Student: The target is an ATPase F1/V1/A1 complex alpha/beta subunit N-terminal domain-containing protein from an Armatimonadota bacterium.

Target sequence: MVVGKIWRISGPLVIAENMKGAQVYEVVEVGDEALIGEIIGLEGDRAIIQVYEDTGGLTVGEKVVGTGKPLLPY

Starting nanobody: QVQLVESGGGSVQAGGSLRLSCAASGNTFSILAMGWFRQGPGKEREGVASILLSIGKTYYTDSVKGRFTISQDNAKNTIYLQMNSLKPEDTAMYFCAGANNVNVRNLKPEDFAYWGRGTQVTVSS

All structures and binding changes here are computed predictions, not experimental observations.

What does Val102Pro + Asn103Arg do in the binder's CDR3?

Tutor: This mutant ranks better and becomes the reference, the design that further edits build on. Pro102 keeps valine's contacts with target Ile36 and Tyr52 and adds Leu71. Arg103 rests against target Tyr52 and Glu53, which asparagine only grazed. Fuller packing probably helps, though neither edit can take the credit alone.

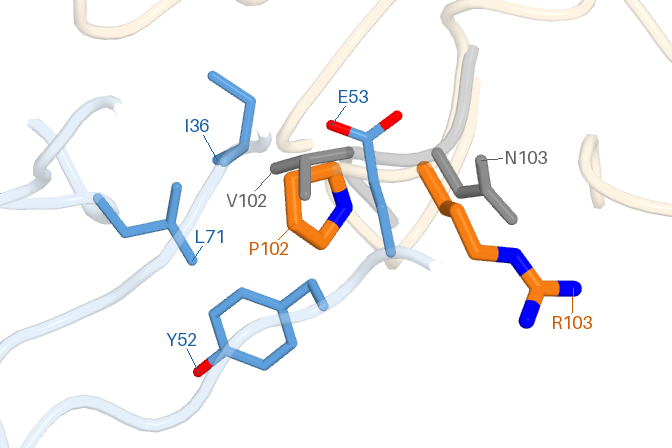
Val102Pro + Asn103Arg near target Ile36, Tyr52, Glu53 and Leu71, with old side chains gray, new ones orange and target residues blue. These views use one predicted model apiece and draw its polar contacts as dashes; the discussion ignores those that don't recur across predictions.

Student: What about Phe29Met + Arg105Lys?

Tutor: Predicted affinity is far lower. In CDR3, Arg105 hydrogen-bonds to the backbone of target Glu33 and Ala34 and forms a salt bridge with Glu53. Lysine moves the bridge to Glu33 and loses those backbone bonds, suggesting that charge alone cannot replace arginine's guanidinium group. Position 29, in CDR1, is peripheral either way.

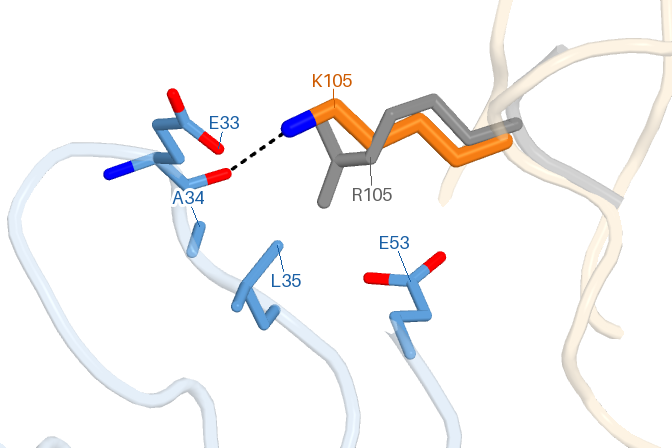
Arg105Lys beside target Glu33, Ala34 and Glu53.

Student: And Ser54Asn + Tyr59Phe, in CDR2?

Tutor: The pair is expected to help, and both edits enter the reference. Serine lay against target Leu71; Asn54 also reaches Pro73 and hydrogen-bonds to the Pro70 backbone. Phe59 loses tyrosine's faint touch on target Ile36, which binder Lys57 now contacts. Asn54 looks the likelier contributor, but its effect isn't isolated.

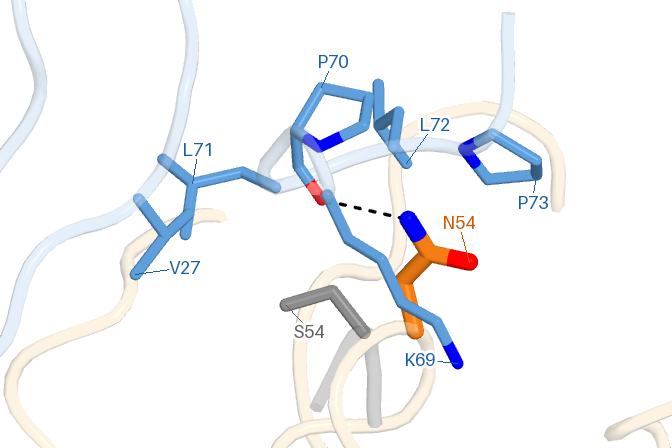
Ser54Asn beside target Pro70, Leu71 and Pro73.

Student: How does Asn54Glu + Arg105Asn fare?

Tutor: It ranks far worse. The mutant cannot be placed reliably on the target, so its contacts are unknown. Removing the arginine paired with target Glu53 while adding a negative charge may suit this partly acidic site poorly.

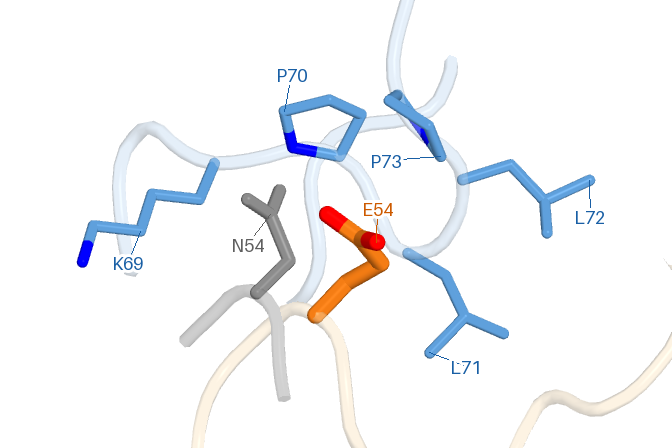
Asn54Glu alongside target Lys69 through Pro73.

Student: What happens with Leu52Phe + Asn54Gln?

Tutor: It is predicted to bind much worse. In CDR2, Phe52 extends leucine's contact with target Ile36 to Val27 and Leu71. Gln54 retains the bond to target Pro70 but loses Leu71 and Pro73. The larger ring may disturb how the loop sits, despite touching more of the target.

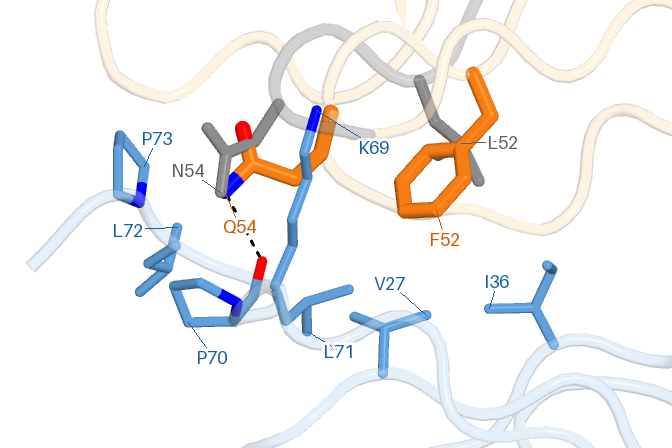
Leu52Phe + Asn54Gln with target Val27, Ile36, Pro70 and Leu71.

Student: And Leu32Ala + Lys57Ile?

Tutor: It ranks about the same, so the reference stays. In CDR1, Ala32 keeps target Leu71 but loses Leu72. In CDR2, Ile57 touches target Glu29 without lysine's salt bridge. New packing by binder Ile55 and Phe59 may compensate, or the lost contacts may matter little.

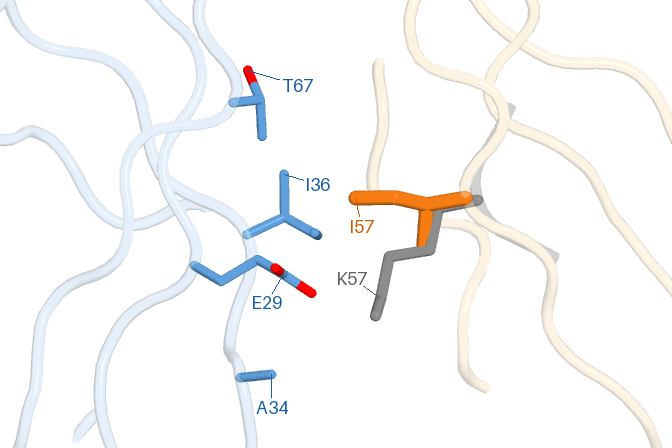
Lys57Ile near target Glu29 and Ile36.

Student: What does Ile55Trp + Arg103Trp do?

Tutor: It is far inferior by the score, and its bound arrangement is uncertain. In the reference, CDR2's Ile55 sits against target Val27 and Lys69, while Arg103 now hydrogen-bonds to the backbone of target Tyr52. Tryptophan could be too bulky at either spot.

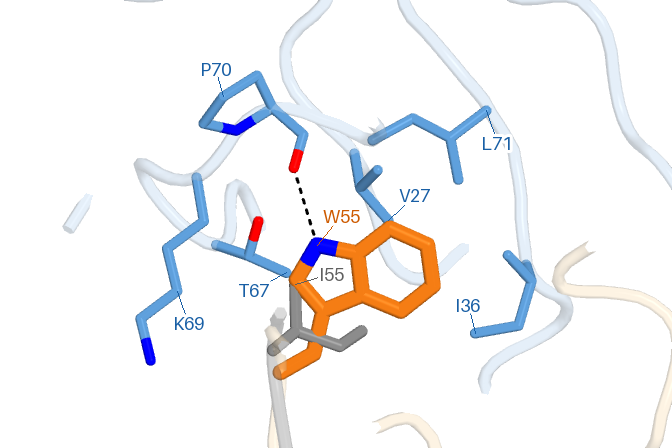
Ile55Trp near target Val27, Thr67 and Lys69.

Student: How about Phe29Ile + Asn54Tyr?

Tutor: This pair is expected to hurt badly. Binder residue 29 still only brushes target Leu72. Tyr54 spreads along the target loop from Pro70 to Pro73 but lacks asparagine's backbone bond. A large ring may fit there less well than an amide, although losing Phe29 could also affect the nanobody's own structure.

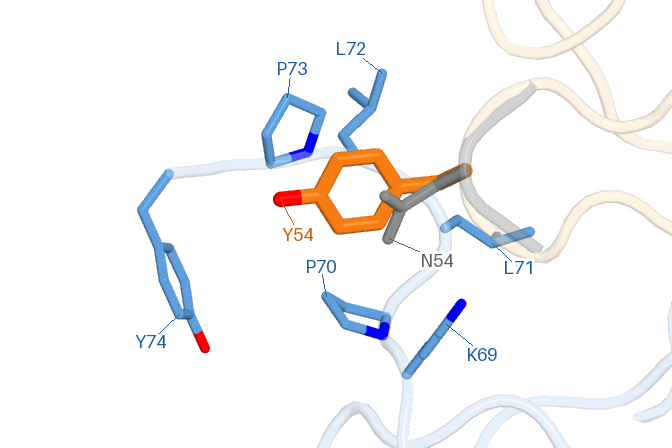
Asn54Tyr alongside target Lys69 through Tyr74.

Student: What comes of Asn101Leu + Arg103Asn?

Tutor: It ranks worse. Binder position 101, in CDR3, has no lasting target contact with either residue. Asn103 gives up the backbone bond to target Tyr52 and only skims Tyr52 and Glu53, which suggests that arginine's reach is useful.

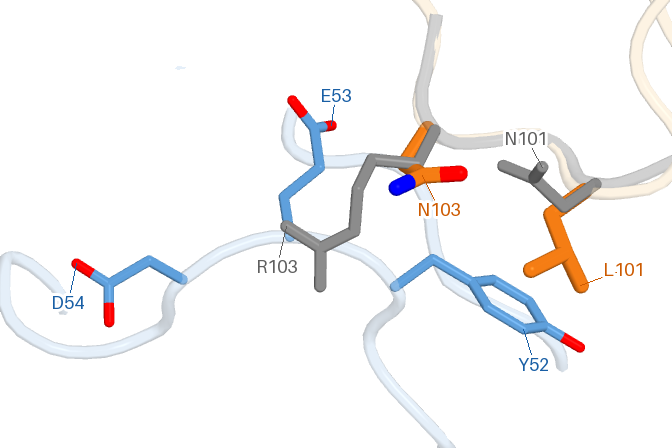
Asn101Leu + Arg103Asn near target Tyr52, Glu53 and Asp54.

Student: And Pro102Val + Arg105Gln?

Tutor: Predicted affinity is much lower, and no dependable picture of the complex emerges. The edits remove the proline that meets target Tyr52 and Leu71, along with the charge that pairs with Glu53. The starting design has a defined interface with Val102, so losing Arg105 is the stronger suspect.

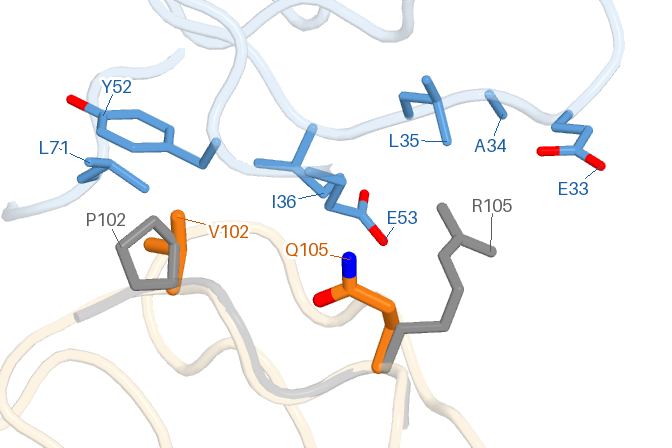
Pro102Val + Arg105Gln overlaid on the reference pose, near target Glu33, Tyr52, Glu53 and Leu71.

Student: What about Ile55His + Arg105Ile?

Tutor: That mutant ranks far worse, with its placement unresolved. Isoleucine's side chain cannot supply arginine's hydrogen bonds or salt bridge, and histidine brings polarity to a position that faced target Val27. Either could be responsible.

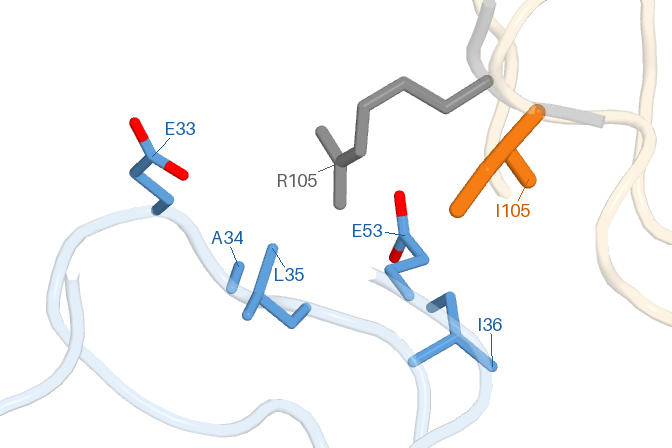
Arg105Ile overlaid on the reference pose, near target Glu33, Ala34 and Glu53.

Student: How does Leu32Phe + Arg103Pro do?

Tutor: It is predicted to bind far worse. Like leucine, Phe32 contacts target Leu71 and Leu72. Pro103 touches target Tyr52 without the hydrogen bond, and binder Arg105 loses its bonds to target Glu33 and Ala34. Proline's constrained backbone may be reshaping CDR3 here.

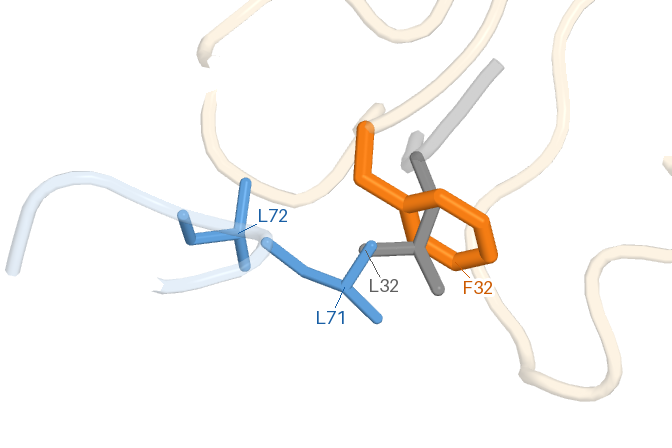
Leu32Phe beside target Leu71 and Leu72.

Student: And Leu32Trp + Asn54Gln?

Tutor: By the score, it is greatly inferior. Trp32 keeps target Leu71 and Leu72 and reaches Tyr52, while Gln54 lies along target Leu71 to Pro73 without bonding to Pro70. This mutant alone cannot separate the added bulk from the missing bond.

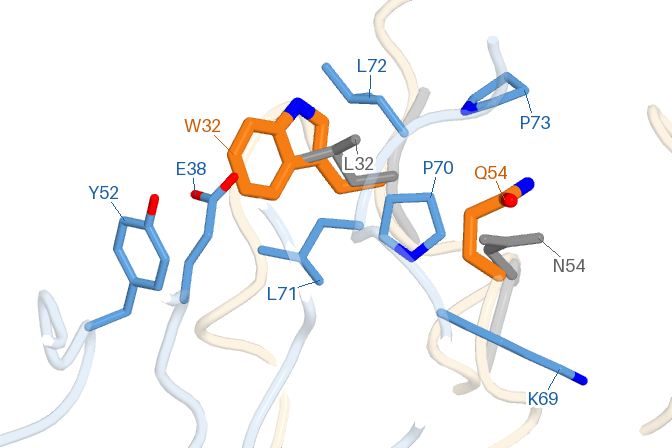
Leu32Trp + Asn54Gln with target Tyr52 and Pro70 through Pro73.

Student: What does Phe29Leu + Arg103Lys give?

Tutor: Predicted affinity is lower. Leu29 stays marginal to target Leu72, and Lys103 makes only a glancing contact with target Tyr52, losing the backbone bond. As with Asn103, this hints that arginine's hydrogen bonding matters, and keeping the charge seems insufficient.

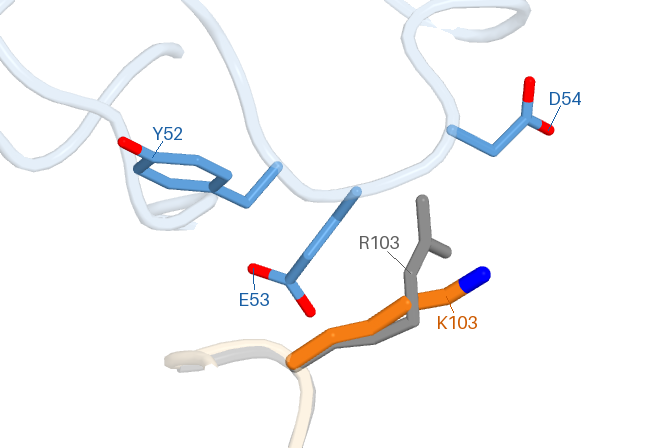
Arg103Lys near target Tyr52, Glu53 and Asp54.

Student: How about Leu32Val + Asn54Gln?

Tutor: Predicted binding is essentially unchanged, and the reference stays. Val32 keeps target Leu71 and Leu72, and Gln54 again lacks the bond to target Pro70, so that bond appears dispensable. Only residue 32 separates this mutant from Leu32Trp + Asn54Gln, which pins that drop on tryptophan. It also casts suspicion on Phe52 in Leu52Phe + Asn54Gln.

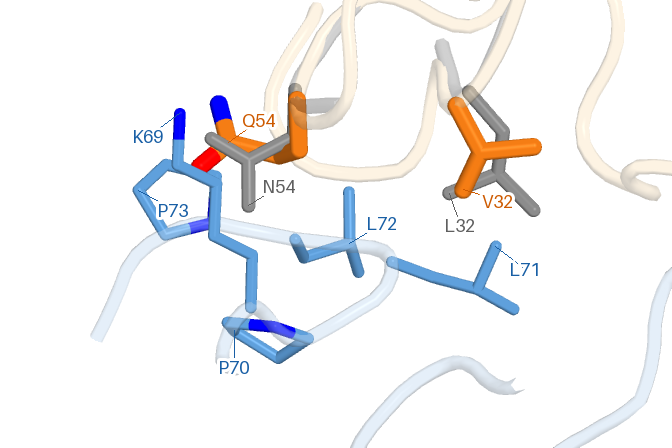
Leu32Val + Asn54Gln alongside target Lys69 through Pro73.

Student: And Leu32Ile + Leu107Gly?

Tutor: It ranks better and becomes the reference. Ile32 meets the same target Leu71 and Leu72, while CDR3 position 107 has no stable target contact before or after. Elsewhere, binder Ile55, Lys57 and Phe59 gain packing against target Thr67, Glu29 and Ile36, respectively, and Arg105 loses its bond to target Glu33. The loops may settle differently, but contacts at the edited positions don't explain the gain.

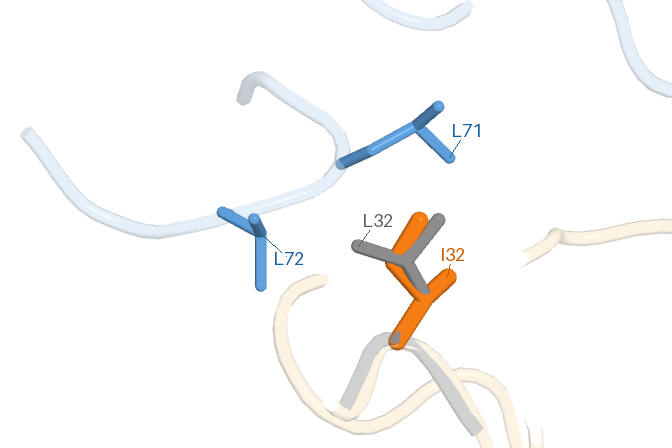
Leu32Ile beside target Leu71 and Leu72.

Student: Which design comes out best overall?

Tutor: The one carrying Leu32Ile + Ser54Asn + Tyr59Phe + Val102Pro + Asn103Arg + Leu107Gly. It ranks far better than the start, and its interface is predicted with confidence.

Final sequence: QVQLVESGGGSVQAGGSLRLSCAASGNTFSIIAMGWFRQGPGKEREGVASILLNIGKTFYTDSVKGRFTISQDNAKNTIYLQMNSLKPEDTAMYFCAGANNPRVRNGKPEDFAYWGRGTQVTVSS

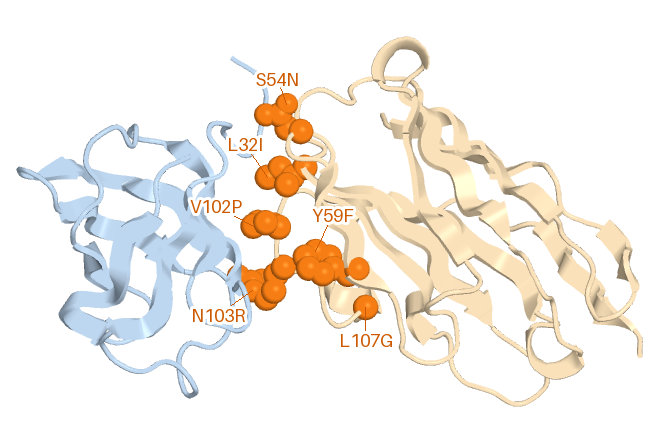
The final complex, with the target pale blue, the binder pale orange and side chains that differ from the start as orange spheres.

Student: So what does this target want from a binder?

Tutor: The predictions favor moderately sized hydrophobic side chains on its nonpolar surface: binder Ile32 against target Leu71 and Leu72, Leu52 against target Ile36, Ile55 against target Val27, Thr67 and Lys69, and Pro102 against target Ile36, Tyr52 and Leu71.

Around these, they favor polar groups that reach exposed backbone and acidic side chains. Binder Arg105 bonds to the target's Ala34 backbone and pairs with Glu53, and every mutant replacing it ranks far worse. An amide at binder position 54 suits the target loop around Pro70. Arginine is also preferred at 103, although it is not among the final design's steady contacts. The salt bridge from binder Lys57 to target Glu29 looks more negotiable.

They argue against tryptophan at binder position 32 and, less certainly because the edits come in pairs, against aromatic rings at 52, 54 and 55 or proline at 103. Here, a larger side chain that touches more of the target often comes with lower predicted affinity.